Researcher: The target is Cys-tRNA(Pro)/Cys-tRNA(Cys) deacylase from Gammaproteobacteria, with the sequence: MTPAIELLQRKKIPFTVHEFGHDPSSSSYGEEAASKLNVPPQQVFKTLLTRLSDDRLAVALVPVSAMLDTKKLASVCDAKKAAMADRDAISRLTGYLPGAVSPLAQRQRLFTVIDEQAESLSALYVSAGKRGVDISLSPTDLLTLTNGVYAAISK

The starting design is a 64-residue minibinder: SAEEVKREFARRYREARPRNHSPKMTRLYLRNFGRGYARKAPEEGDEGIRELAEELFRRADRVR

The predicted pose of the binder on its target:
């Protein structure tokens, strides 16, 4: 049980929990999940915390098969630059461990941008907030729960 | 109903608009909501939802 799962249950959102054997030596954010769950990497999204050059925070969701384009993210957010947040700040700002950040039930509501590739999917996979555990749900529900936006932010 | 959808939009828009007043961000939000309602309107067969989507696109185009 994680805060993300508790939120989905409380809101009665349709979702599925997916557990896989997490290798602690893996540094592959989300690609391990796609491989071990046998899910197309285009349907598995990594949750990245970024800091914009004007000190705003933005959460970016991109497919594990892609990379975050920080220039596109900055442009979408009307900022000059964007960079990955420091690993030490991730837990303090989101309430999750690095490599297990869920876009749901973060410690505070953060501006969220979901890569537009998600919009056409029937379901996508994200971290449940615990290593070795993902959840799948509809992109529409994820967008509503995060009060986020779709935009082209991957490369 | 159209009135219920408009009230939900107002609530969600208020919650989604933090302290950021950027015209670019405002256009982004309005267009994103407009696209969502445009997709939903034919599924629901609801003219009020379609009209809301069109109004959101018009508002986005007017943002300076």
């Amino acid at each position: 049980m994680t805060p993300a799962i508790e939120l989905l249950q409380r809101k009665k959102i349709p979702f599925t929990v997916h557990e896989f054997g997490h290798d602690p030596s893996s540094s592959s954010y989300g690609e391990e999940a796609a491989s071990k769950l046998n899910v197309p990497p285009q349907q598995v999204f990594k949750t990245l915390l970024t800091r914009l050059s004007d000190d705003r925070l933005a959460v970016a969701l991109v497919p594990v098969s892609a990379m975050l384009d920080t220039k596109k993210l900055a442009s979408v957010c009307d900022a000059k630059k964007a960079a990955m947040a420091d690993r030490d700040a991730i837990s303090r700002l989101t309430g999750y461990l690095p490599g297990a950040v869920s876009p749901l039930a973060q410690r505070q509501r953060l501006f969220t941008v979901i890569d537009e590739q998600a919009e056409s999917l029937s379901a996508l996979y994200v971290s449940a907030g615990k290593r070795g555990v993902d959840i799948s749900l509809s992109p529409t529900d994820l967008l509503t729960l995060t009060n986020g936006v779709y935009a082209a932010i991957s490369k | 109903s159209a009135e219920e959808v408009k009230r939900e939009f107002a609530r969600r828009y208020r919650e989604a608009r933090p302290r950021n007043h950027s015209p670019k961000m405002t256009r982004l939000y309005l267009r994103n909501f407009g696209r969502g309602y445009a997709r939903k309107a034919p599924e629901e067969g609801d003219e009020g939802i379609r009209e809301l989507a069109e109004e959101l696109f018009r508002r986005a185009d007017r943002v300076r």

Where does it sit?

Modeller: Every structure and binding outcome here is a computer prediction, with nothing measured. The binder leans mainly on its second helix. Its M25, L28, Y29 and N32 cover a patch formed by target C77, F111 and V149. At one end, binder S22 and K24 meet target D78 and S75. At the other, binder R35 and R39 pair with target E119.

Researcher: What does R12V do in the binder's first helix?

Modeller: It scores below the starting design, which remains the parent, meaning the best design so far. R12 only grazes target T144 and N147, and with valine the binder has no reliable placement. Valine's branching near the backbone suits helices poorly, which may matter more than those faint contacts.

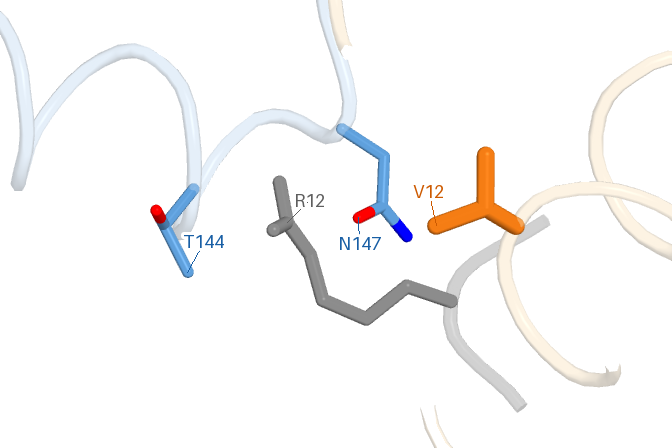
R12V beside target T144 and N147, with the old side chain gray, the new one orange and target residues blue. Throughout, dashed lines are the polar contacts of just the one model drawn; only those that persist from model to model count as bonds in the text.

Researcher: And N32V, in the second helix?

Modeller: That is predicted to diminish binding sharply. N32 rests against target V149 and hydrogen-bonds to the backbone of target Y150. Valine's side chain cannot make that bond, a plausible reason why this candidate finds no convincing position.

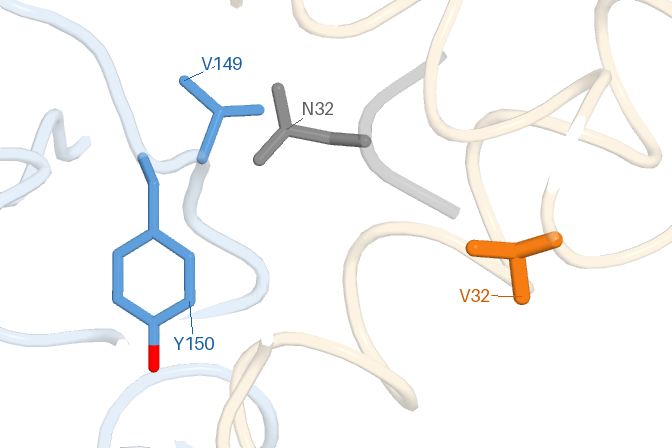
N32V beside target V149 and Y150.

Researcher: How about R35H, a turn further along?

Modeller: It comes out behind in the prediction. R35 forms a salt bridge with target E119, whereas histidine is shorter and mostly uncharged. The candidate cannot be placed with confidence, though, so the missing bridge is not established as the cause.

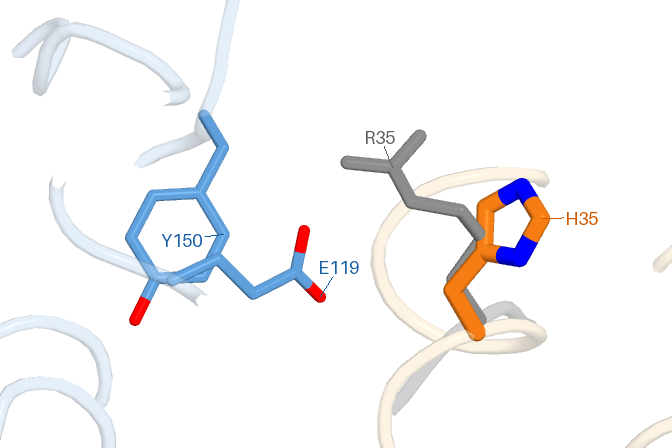
R35H with target E119 and Y150.

Researcher: What happens with N20L, in the loop between those helices?

Modeller: The modelled interaction gets much stronger, and this becomes the parent. N20 brushes target R56, while leucine brushes the hydrophobic target F111. More changes elsewhere: binder E15 gains a salt bridge to target R109, and both E15 and the R12 backbone hydrogen-bond to target N147, although binder A16, K24 and Y29 lose some packing. Leucine may settle the loop so that the first helix engages better.

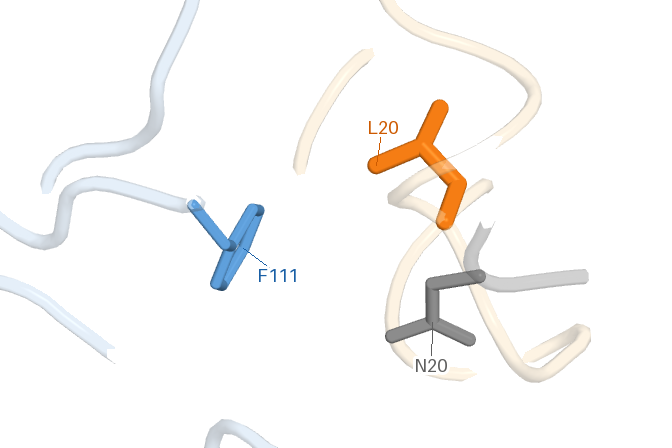
N20L beside target F111.

Researcher: With L20 in place, what does E15K do?

Modeller: It scores level with the parent and is not kept. On the first helix, lysine gives up glutamate's bridge to target R109 and only skims target N147. Those polar contacts appear dispensable, so they are unlikely to explain the benefit of L20 alone.

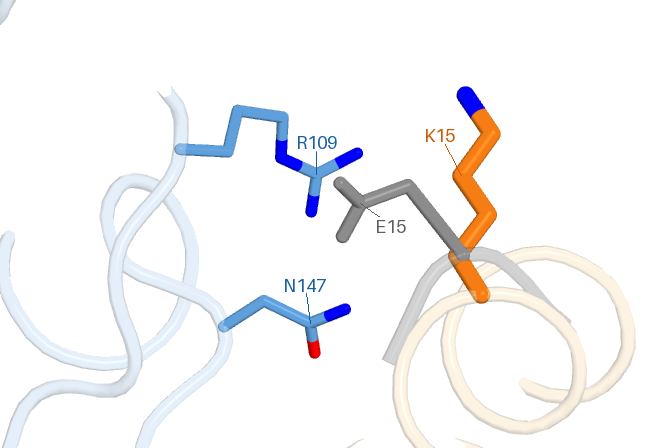
E15K with target R109 and N147.

Researcher: What about shortening a second-helix side chain with L28V?

Modeller: Predicted binding is essentially unchanged, so L28 stays. Both residues lie against target V149, suggesting that a smaller hydrophobic group can cover this spot.

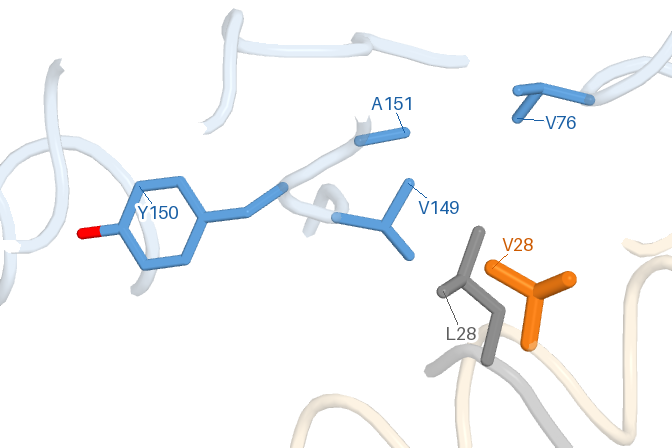
L28V among target V76, V149, Y150 and A151.

Researcher: How does R35K compare?

Modeller: It roughly ties with the parent and is set aside. Lysine preserves the salt bridge to target E119, as one would expect of another long, positive side chain.

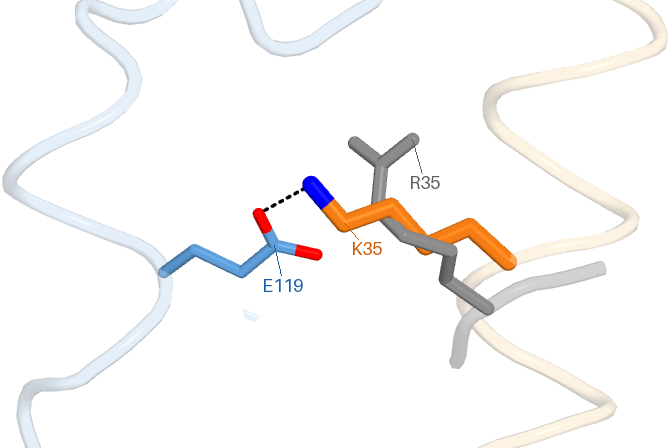
R35K beside target E119.

Researcher: And an aromatic ring there, R35Y?

Modeller: It is expected neither to help nor to hurt, and R35 remains. Tyrosine loses the bridge to target E119 and makes no lasting contact of its own. In this parent, then, position 35 does not seem to need a charge.

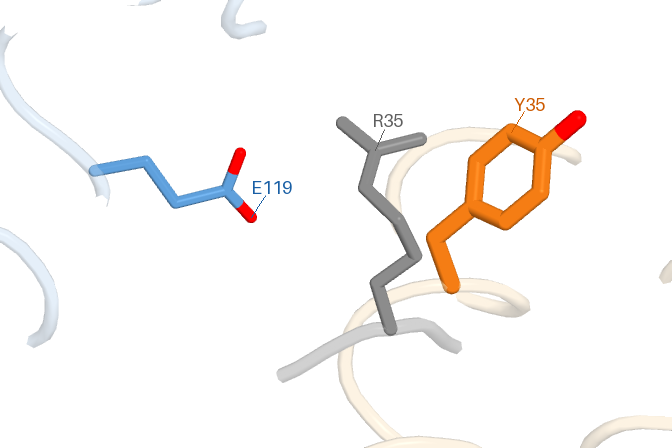
R35Y beside target E119.

Researcher: What does R19Q do at the end of the first helix?

Modeller: The prediction hardly moves, so the parent stands. R19 lies against target R109, L110 and F111, while glutamine keeps only the F111 contact. Relief from the like charge of target R109 may offset the lost packing.

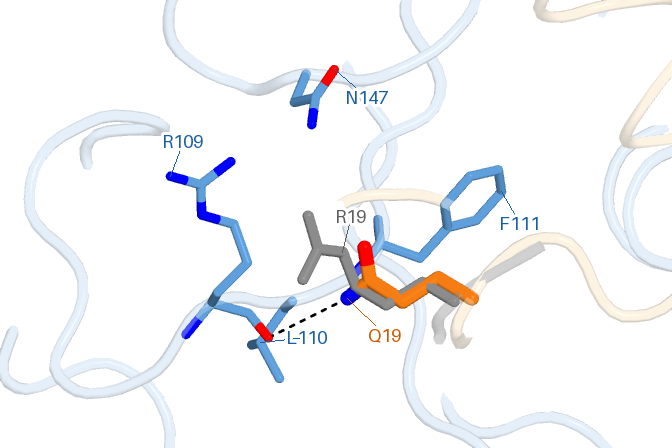
R19Q with target R109, L110, F111 and N147.

Researcher: And S22R, in the loop?

Modeller: It scores about the same and is not carried forward. Serine hydrogen-bonds to target D78. Arginine bridges to both target D54 and D78, but also approaches the positive target R56, and binder F33 loses its packing against target L143 and T144. The gains and costs may cancel.

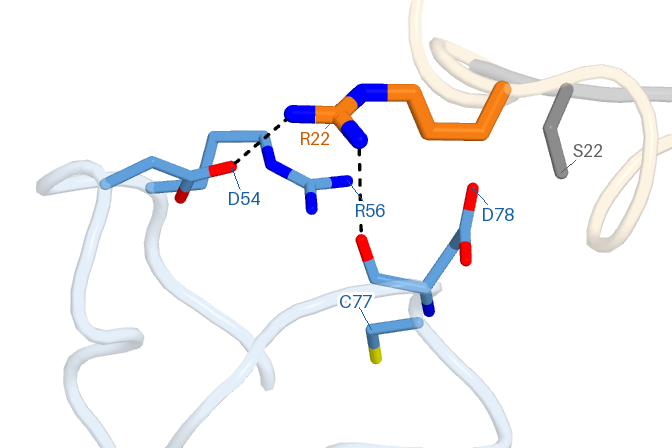
S22R among target D54, R56, C77 and D78.

Researcher: What about L20K?

Modeller: The modelled interaction gets much weaker, so L20 stays. Lysine leaves target F111 and grazes target R56, as asparagine does. Binder R12 loses its hydrogen bonds to target T144 and N147, and binder E15 its bridge to target R109. This partial return to the starting arrangement suggests that a hydrophobic residue at 20 influences how the whole binder sits.

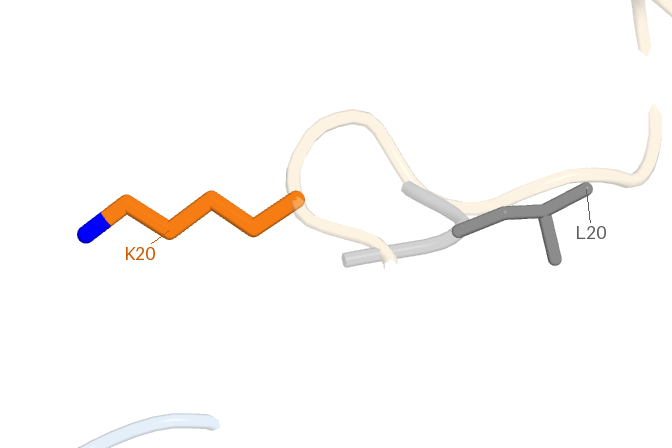
L20K, with no target residue near enough to be drawn.

Researcher: How does N32S fare?

Modeller: It is predicted to boost binding, and joins L20 in the new parent. Serine keeps the hydrogen bond to the target's Y150 backbone and the contact with V149, and also touches target L143. Nearby, binder R39 trades its salt bridge with target E119 for a bond to that residue's backbone. A smaller polar side chain may let the helix seat more snugly.

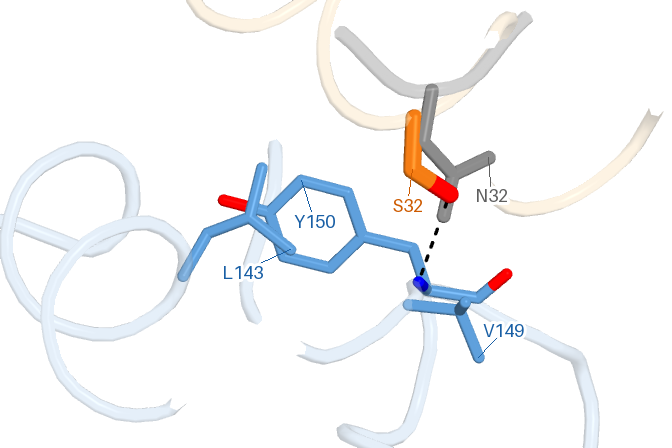
N32S with target L143, V149 and Y150.

Researcher: What about P42R, late in the second helix?

Modeller: This candidate comes out ahead in the prediction and becomes the parent. Neither residue holds a contact with the target, so the effect looks indirect. Binder R12 gains packing against target N147, and binder R39 against target P139. Replacing proline, which lacks a backbone amide hydrogen, may relax the end of the helix.

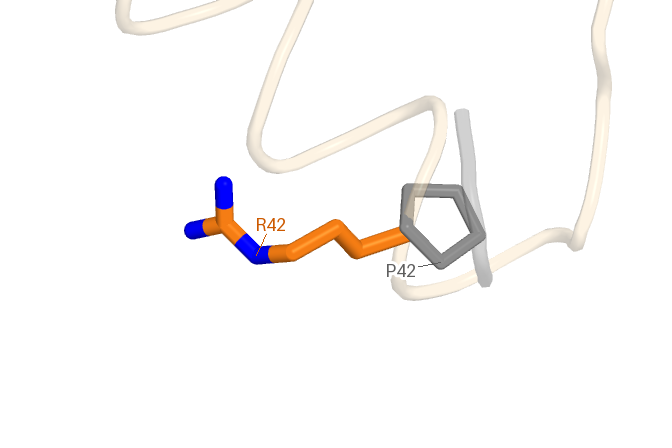
P42R, with no target residue within drawing range.

Researcher: What does reversing a charge with R19D do?

Modeller: It scores far below the parent, which keeps R19. Arginine lies against target R109 and F111, whereas aspartate makes no steady contact, despite a charge that could attract R109. Since glutamine is tolerated and still reaches F111, length probably matters more than positive charge. Aspartate is also a poor helix former.

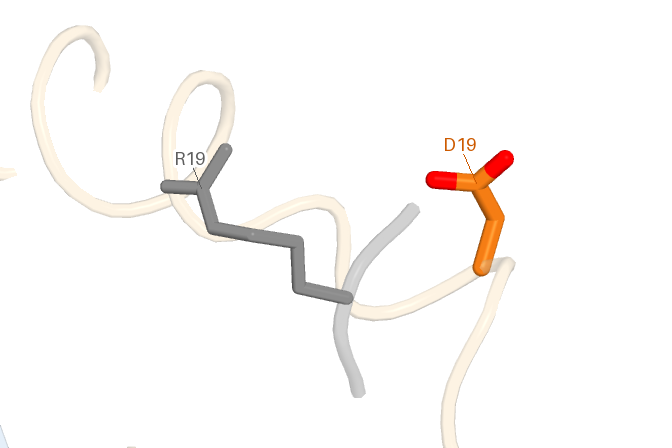
R19D, with no target residue close enough to appear.

Researcher: And Y29L, in the second helix?

Modeller: Modelled binding holds steady, and the substitution is not adopted. Leucine loses tyrosine's hydrogen bond and packing with target N147 but still covers target V149. Binder R12 and A16 pick up contacts with N147, which may compensate.

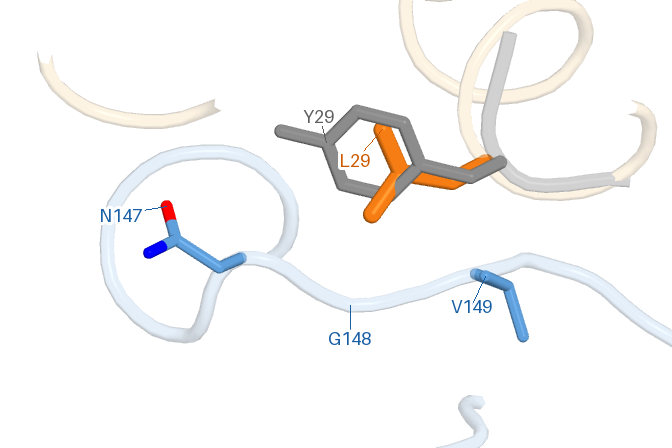
Y29L with target N147, G148 and V149.

Researcher: What happens with S32W?

Modeller: It is expected to hurt badly, so S32 stays. Serine fits against target V149 while bonding to the Y150 backbone, and the tryptophan candidate has no dependable placement. Its large ring probably cannot fit where the helix runs so close to the target's strand.

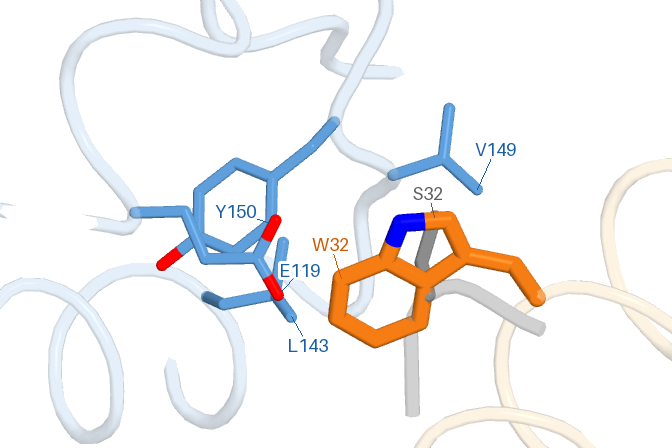
S32W among target E119, L143, V149 and Y150.

Researcher: How about R12A?

Modeller: There is no real change in the prediction, and the parent is retained. Alanine loses arginine's side-chain contacts with target T144 and N147, but its backbone still hydrogen-bonds to N147. The long side chain appears optional. Alanine favors helices more than valine does, which could explain their different results, though the parents also differ.

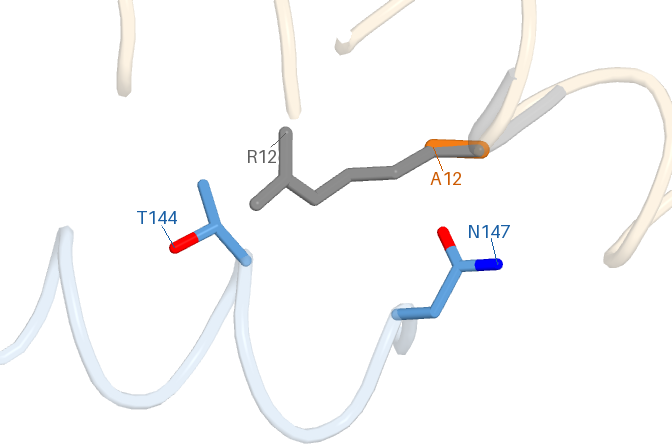
R12A beside target T144 and N147.

Researcher: Which design is best overall?

Modeller: The one carrying N20L, N32S and P42R. It scores far above the start and has a confidently predicted interface. Its sequence is: SAEEVKREFARRYREARPRLHSPKMTRLYLRSFGRGYARKAREEGDEGIRELAEELFRRADRVR

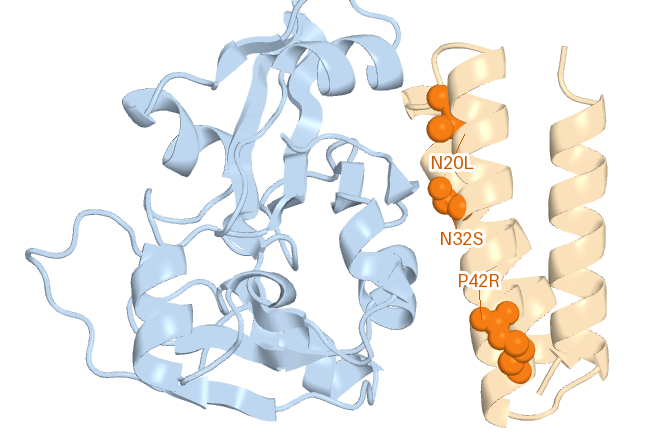
The whole final complex, with the target pale blue, the binder pale orange and the side chains changed by N20L, N32S and P42R as orange spheres.

Researcher: So what does this target want from a binder?

Modeller: The predictions favor a helix that lays hydrophobic side chains, here M25, L28, Y29 and F33, over target F111, L143 and V149. Within that face, binder position 32 does best with a small polar residue that bonds to the target's Y150 backbone. They also favor leucine at binder position 20, a side chain at 19 long enough to reach target F111, and arginine over proline at 42.

The polar rim is more forgiving. With L20 present, the salt bridges from binder positions 15 and 35 can each go, and extra ones at 22 bring no predicted gain. The choices to avoid are valine or tryptophan at 32, lysine or asparagine at 20, and aspartate at 19, along with valine at 12 and histidine at 35, at least in the starting design.